Mutating a minibinder against the copper chaperone NosL

A loop methionine sits at the centre of the site studied here on NosL, a copper chaperone from Cytophagales. The starting design, a helical minibinder of 66 residues, laid two helices across it. Everything said here about structure and binding was predicted by computation, not measured.

Target sequence: MKYPINLSIFILIFLFSCTPKPQPINYGEDGCHYCKMTIVDSRYAAEAVTSKSKVYKFDAVECLLNFINENGDTEFSLKLISPFDSEGLTSAESCVYLRTPELPSPMGEYLNGLSDHEFAEELQEKHGGEIYTWNELLKKFGSLPEMNIN

Starting binder: DKKLRRQRFELFGLMKKAFDAILKGESEESIKKKEKEVEEFIKNSSLPKSYKEMYEYKKEKYKKAQ

Predicted starting complex, target first:
Amino acid sequence: MKYPINLSIFILIFLFSCTPKPQPINYGEDGCHYCKMTIVDSRYAAEAVTSKSKVYKFDAVECLLNFINENGDTEFSLKLISPFDSEGLTSAESCVYLRTPELPSPMGEYLNGLSDHEFAEELQEKHGGEIYTWNELLKKFGSLPEMNIN
Amino acid sequence: DKKLRRQRFELFGLMKKAFDAILKGESEESIKKKEKEVEEFIKNSSLPKSYKEMYEYKKEKYKKAQ
């Protein structure tokens, strides 16, 4: 029994489908590519991976947002958050973002990325504030309302 | 706003100097001098008040990390 040439072509097409890989963040050692400070708090860290597999690490969601907005010509394959509520890197697009002065963030915009959407609503009920999607943050971050703090 | 962005990056540079000094375990006098430079910059800047709270928050985290 002979396999047709068309089957071999299908296999080759699947082998060319590569996804750039993220890297773990070495807390206490790795520096933020935006603000240059050492990344020390896993509840706020972030990472971006370009289509050419270049990895950029950040100490806060704010730094990732600023980096993307200032590098609009760069194509990013992965945008990742180490969420407030879980360990490890997860998709920034799958998280929601609670902005509240009661939960300070490392870069002063009070952004807290959360992988569990119901937990984000519980935190919002407890602390107040507003919940954003990733896409809302991409559009609004430079023009978010000034946060009242005491 | 170019002025706001410039002030933010000037602040980040001063904060990095202070935080690196904390992580390296420099003398208390050296660390306090760098911390005072950060505090003076914030006080004299046009940056929102949240930046002082951000600085105090990160300072606490760096002291726990050493």
């Amino acid at each position: 029994m002979k396999y047709p040439i068309n089957l071999s072509i299908f296999i080759l097409i699947f082998l060319f489908s590569c996804t750039p890989k993220p890297q773990p963040i070495n807390y206490g050692e790795d520096g933020c590519h935006y603000c240059k400070m050492t990344i020390v708090d896993s509840r706020y860290a972030a990472e971006a991976v370009t289509s050419k597999s270049k990895v950029y690490k950040f100490d806060a969601v704010e730094c990732l947002l600023n980096f993307i907005n200032e590098n609009g010509d760069t194509e990013f394959s992965l945008k990742l958050i180490s969420p407030f509520d879980s360990e490890g890197l997860t998709s920034a697009e799958s998280c929601v973002y609670l902005r509240t002065p009661e939960l300070p963030s490392p870069m002063g915009e009070y952004l807290n990325g959360l992988s569990d959407h119901e937990f984000a609503e519980e935190l919002q009920e407890k602390h107040g504030g507003e919940i954003y999607t990733w896409n809302e943050l991409l559009k609004k971050f430079g023009s978010l309302p000034e946060m009242n703090i005491n | 706003d170019k002025k706001l962005r410039r002030q933010r990056f000037e602040l980040f540079g001063l904060m990095k100097k202070a935080f690196d000094a904390i992580l390296k375990g420099e003398s208390e006098e050296s660390i306090k001098k760098k911390e005072k430079e950060v505090e003076e910059f914030i006080k004299n800047s046009s940056l929102p008040k949240s930046y002082k709270e951000m600085y105090e928050y990160k300072k606490e985290k760096y002291k726990k990390a050493q």

That methionine, target M37, was surrounded by binder F12, M15 and F19 from helix 1 and K58 from helix 3. Helix 1 also reached the target's Y34, K36, T38 and E70, while helix 3 ran past V40, D41 and the loop from P104 to Y110. Each step made one mutation in the current lead, which at first was the starting design.

1. The Y57N variant was predicted to bind the target better, and it became the current lead. On helix 3, the tyrosine had hydrogen-bonded to target D41 and R43 and lain against P104, S105 and P106, whereas asparagine only grazed P104. Binder K61 gained packing against D41, and binder S50 lost its hydrogen bond to the target's G108 backbone. The contacts do not readily explain the gain, though the large ring may have hindered the seating of the helix.

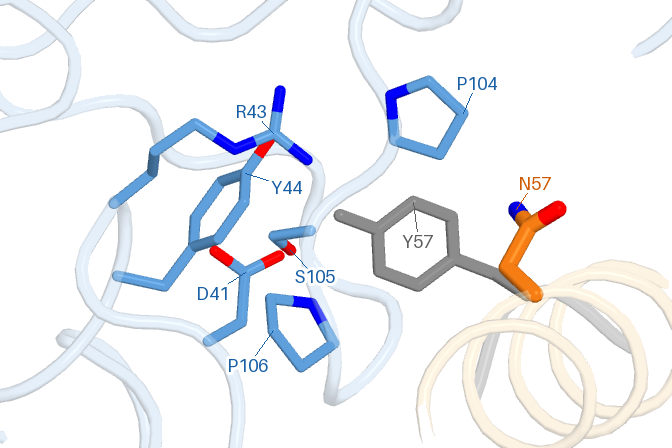
Y57N beside target D41, R43 and P104 to P106, with the old side chain in gray, the new one in orange and target residues in blue. In every panel, a dashed line is a polar contact in that particular model; the text counts only contacts that most of the models share.

2. R5L was expected to lose a great deal of affinity. The arginine, near the start of helix 1, had formed a salt bridge with target E70, which leucine cannot do. The variant could not be placed reliably on the target, suggesting that the charge pair helped anchor this end of the helix.

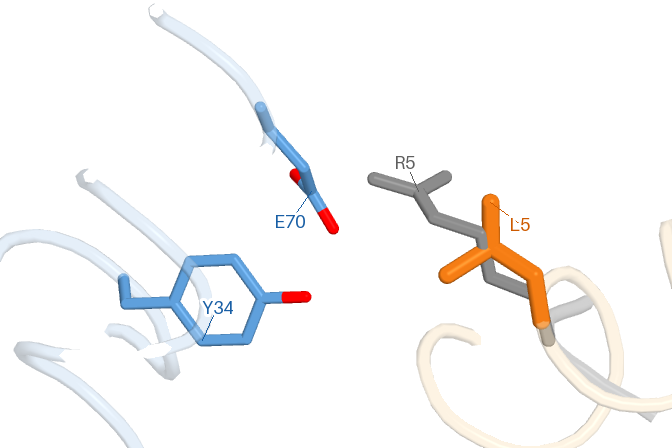
R5L with target Y34 and E70.

3. For L23K, the computed verdict was a loss. The helix 1 leucine had rested against target T38, and lysine hydrogen-bonded to it instead. New contacts appeared elsewhere, including hydrogen bonds from binder S50 and Y51 to target G108 and E109. However, binder Y62 lost its packing against T38 and V40, and K61 its packing against D41. The added polar contacts apparently did not make up for that.

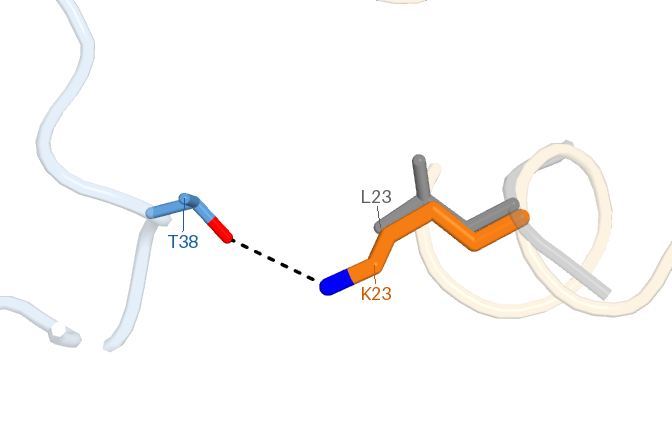
L23K near target T38, with the old binder laid onto the new pose.

4. When N57Q went into the binder, predicted affinity fell. Asparagine had only brushed target P104, yet lengthening it by one methylene left the model without a dependable binding mode. Since tyrosine had also done worse than asparagine, this position may have suited a short side chain.

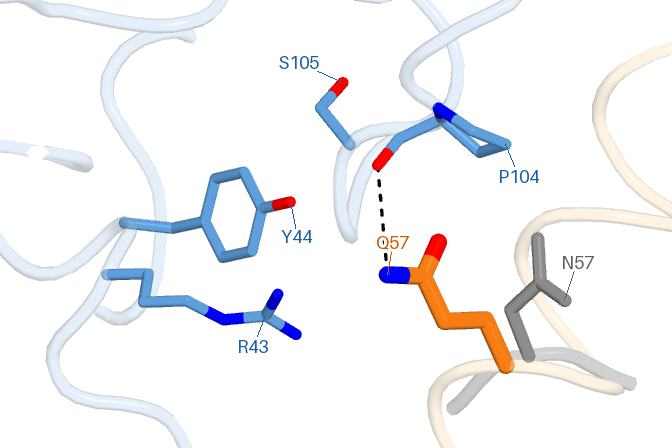
N57Q with target R43, Y44, P104 and S105.

5. The modelled interface of K16F was far worse than that of the current lead. The helix 1 lysine had lain along target K36, presumably through the hydrocarbon parts of the two side chains. With phenylalanine, no trustworthy complex emerged. A rigid ring may have been a poor substitute for a flexible chain with a water-exposed tip.

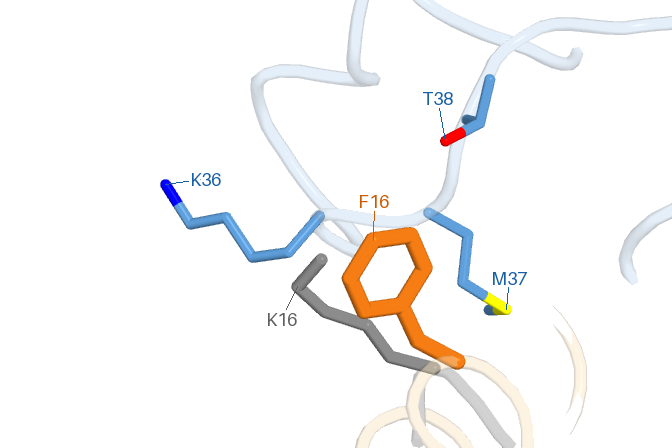
K16F near target K36, M37 and T38, with the variant laid onto the earlier design's pose.

6. F9Q was predicted to leave the binder less able to hold the target. The helix 1 phenylalanine had leaned on target Y34, while glutamine found no consistent partner. Binder K58 and K61 also lost packing against target P106 and D41. A polar amide was probably unable to replace the contact between two rings.

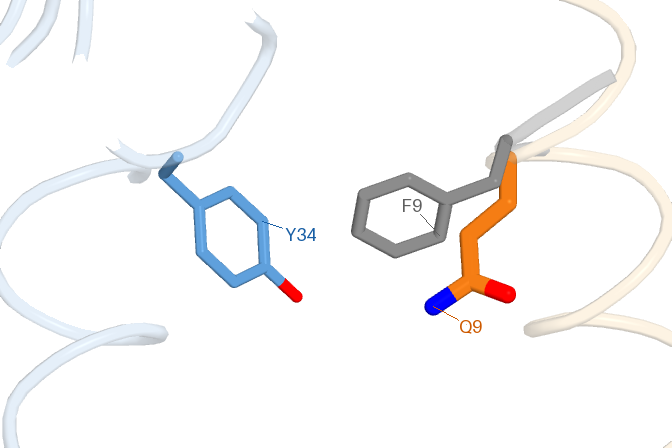
F9Q beside target Y34.

7. L23F was expected to lose affinity. Phenylalanine kept the leucine's contact with target T38 and extended to V40, which binder K61 now touched as well, but binder K58 came away from target P106. With lysine also disfavored, the position seemed to prefer a nonpolar side chain of moderate size.

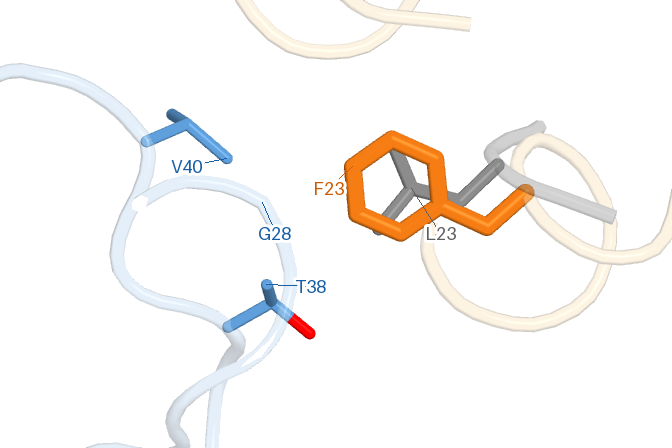
L23F with target G28, T38 and V40.

8. For A65F, the computed verdict was a large gain, and the mutation joined Y57N in the current lead. At the end of helix 3, alanine had reached only target V40. Phenylalanine kept that contact and spread onto Y27 and G28. Glycine leaves its backbone open to a flat ring, so the new side chain probably covered surface that alanine had left unused.

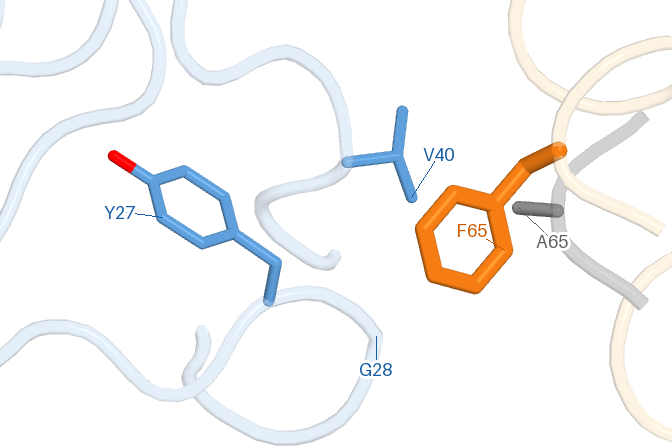
A65F with target Y27, G28 and V40.

9. With K58W in the binder, predicted affinity dropped steeply. The helix 3 lysine had done two jobs: its chain lay against target M37, P106 and M107, and its amine paired with D59. Tryptophan gave no convincing bound structure. It lacked the charge for D59 and was probably too broad for the space.

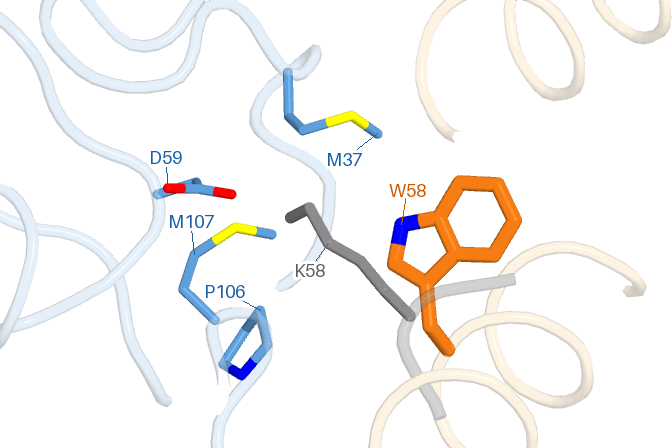
K58W among target M37, D59, P106 and M107.

10. The modelled interface of F19Q was much poorer than the current lead's. The helix 1 phenylalanine had pressed against target M37. Glutamine turned instead to T38, touching it and hydrogen-bonding to its backbone, while binder K16 gained a hydrogen bond to the target's K36 backbone. These bonds seemed a poor exchange for an aromatic ring on the methionine.

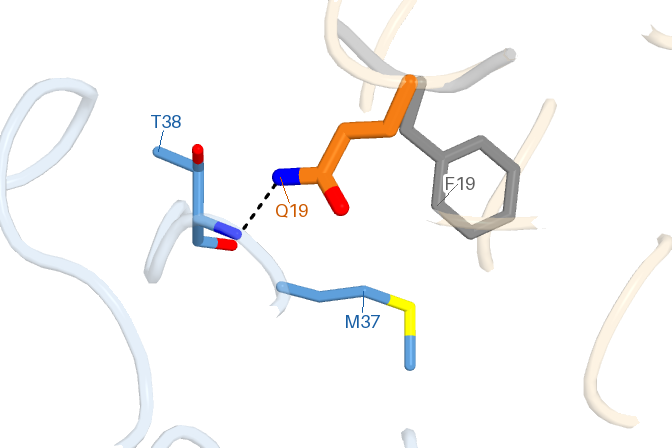
F19Q beside target M37 and T38.

11. The E53K variant was predicted to bind about as well as the current lead, and it was not carried forward. The helix 3 glutamate had rested on target I149, whereas lysine made only glancing contact with Y110 and I149. Tolerance of a charge reversal suggested that this position contributed little.

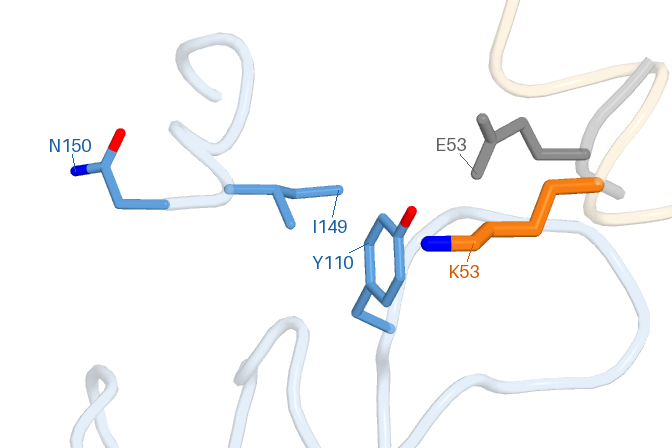
E53K with target Y110, I149 and N150.

12. F65I was expected to give up affinity. Isoleucine still met target V40 but lost Y27 and G28, leaving it with the same single partner that alanine had. Being hydrophobic was apparently not enough without the reach and flat face of the ring.

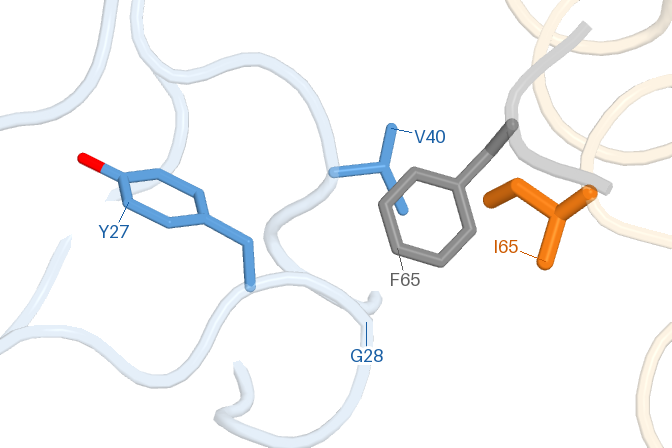
F65I with target Y27, G28 and V40.

13. For K61Q, the computed verdict was a gain, and the current lead now carried it along with Y57N and A65F. The helix 3 lysine had formed a salt bridge with target D41 but also sat close to the positive charge of R43. Neutral glutamine settled against V40, D41 and P106. Relief from that repulsion, together with the packing, probably outweighed the lost salt bridge.

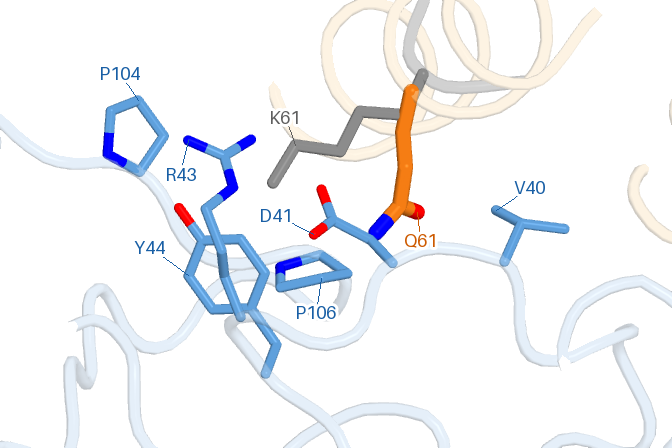
K61Q with target V40, D41, R43 and P106.

14. When R8N was introduced, predicted affinity fell sharply. This helix 1 arginine had only skimmed target Y34 and E70, and asparagine held no lasting contact. The effect spread along the helix: binder R5 lost its salt bridge to E70, F9 left Y34, and K16 left K36. R8 may therefore have helped position the helix, despite touching so little itself.

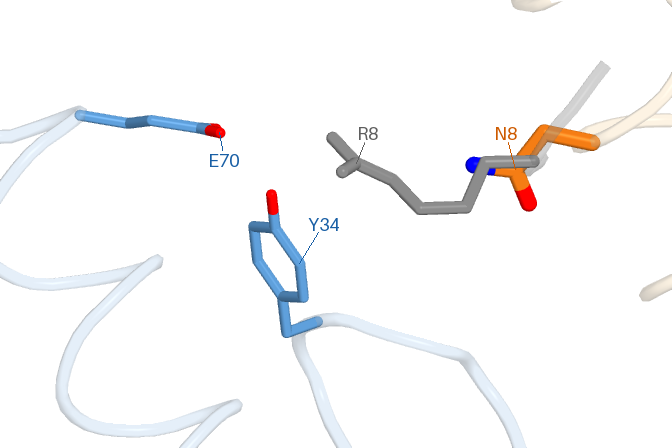
R8N near target Y34 and E70.

15. The modelled interface of R5I was far worse than that of the current lead. Isoleucine, like leucine before it, removed the salt bridge to target E70 and left the binder's placement uncertain. The shared result pointed to the missing arginine more than to the shape of its replacement.

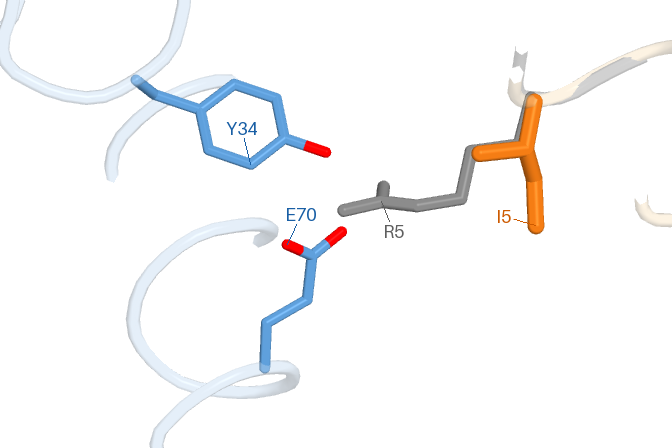
R5I near target Y34 and E70, with the variant laid onto the earlier design's pose.

16. F19I was predicted to leave the binder much less able to engage the target. Isoleucine did not keep the phenylalanine's contact with target M37, and binder F12 lost M37 too. Binder L23 and E53 lost packing against T38 and Y110, while R5 and R8 gained contacts with E70, and F12 with Y34. Since neither glutamine nor isoleucine could stand in, the ring itself seemed to matter.

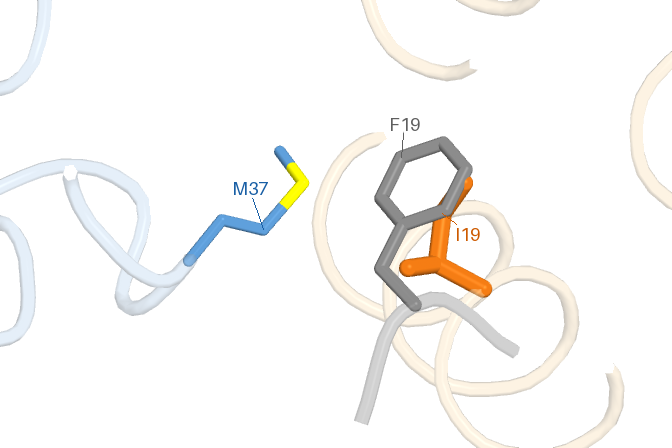
F19I beside target M37.

17. F9Y was expected to lose affinity. Tyrosine adds only a hydroxyl, yet it did not maintain the contact with target Y34, and the salt bridge from binder R5 to E70 also disappeared. As with glutamine, a polar group here may have unsettled the fit against Y34.

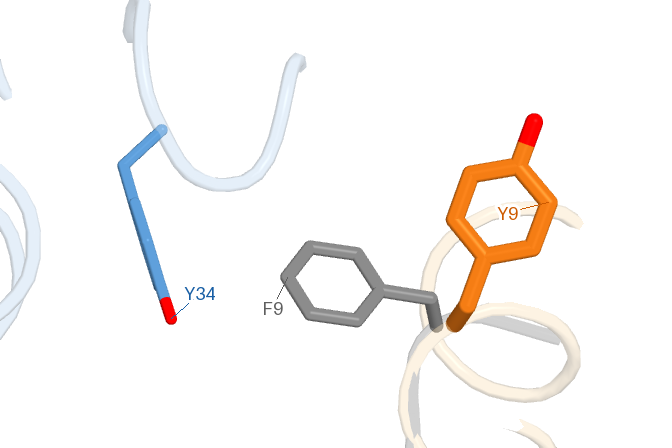
F9Y beside target Y34.

18. For E53K, now made in a lead containing Q61, the computed verdict was neutral, and the glutamate stayed. In this background it had hydrogen-bonded to target Y110 and lain against both Y110 and I149, while lysine scarcely reached Y110. Even these fuller contacts seemed to be worth little.

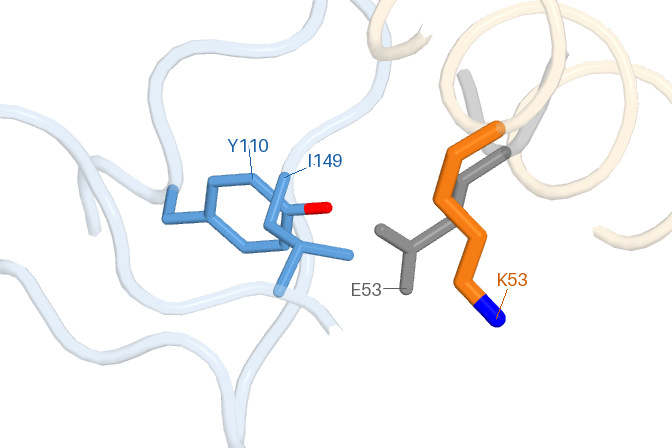
E53K with target Y110 and I149.

19. With K16G in the binder, predicted affinity fell a long way. Glycine removed the side chain that had rested on target K36, and the complex could no longer be modelled with confidence. Glycine also tends to destabilize helices. Taken with phenylalanine, the result suggested a need for a long, flexible side chain that is comfortable in a helix.

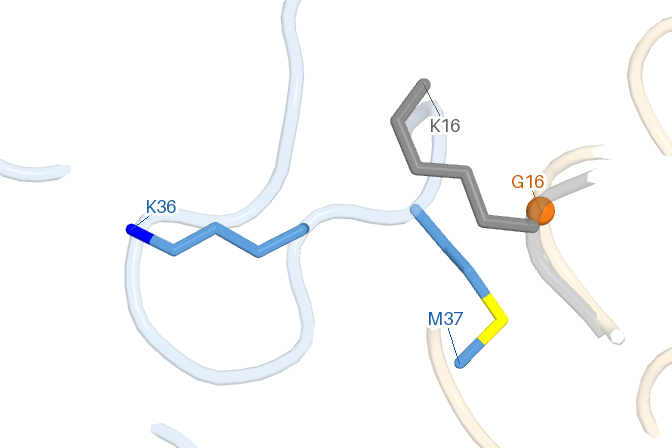
K16G near target K36 and M37, with the variant's glycine in place of the lysine.

The best design overall carried Y57N, K61Q and A65F, all on helix 3. Its interface was modelled with confidence, and it was predicted to bind far better than the starting design.

Final binder: DKKLRRQRFELFGLMKKAFDAILKGESEESIKKKEKEVEEFIKNSSLPKSYKEMYENKKEQYKKFQ

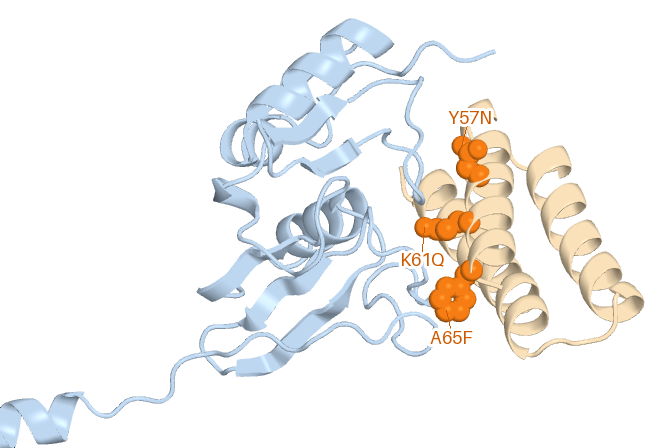
The whole final complex, with the target in pale blue, the binder in pale orange and the side chains that differ from the start as orange spheres.

For this target, the predictions favor a nonpolar enclosure around M37, with phenylalanine at binder position 19 and a lysine at 58 that also reaches target D59. Binder F12 and M15 complete that enclosure, while M54 meets target M107 and G108, and Y62 meets T38 and V40, though none of these four was varied. Along helix 1, the models prefer arginines at 5 and 8 near target E70, phenylalanine at 9 against Y34, lysine at 16 along K36, and leucine at 23 on T38. Along helix 3, they prefer a short asparagine at 57, a neutral glutamine at 61, and an aromatic ring at 65 that spans target Y27, G28 and V40. Position 53 appears to accept either charge.

The predictions argue against removing the positive charges near target E70, placing one beside target R43, putting bulky rings at binder positions 16, 23, 57 or 58, or using glycine at 16. They also disfavor polar groups at 9, isoleucine in place of the rings at 19 and 65, and trading nonpolar packing at 19 or 23 for hydrogen bonds.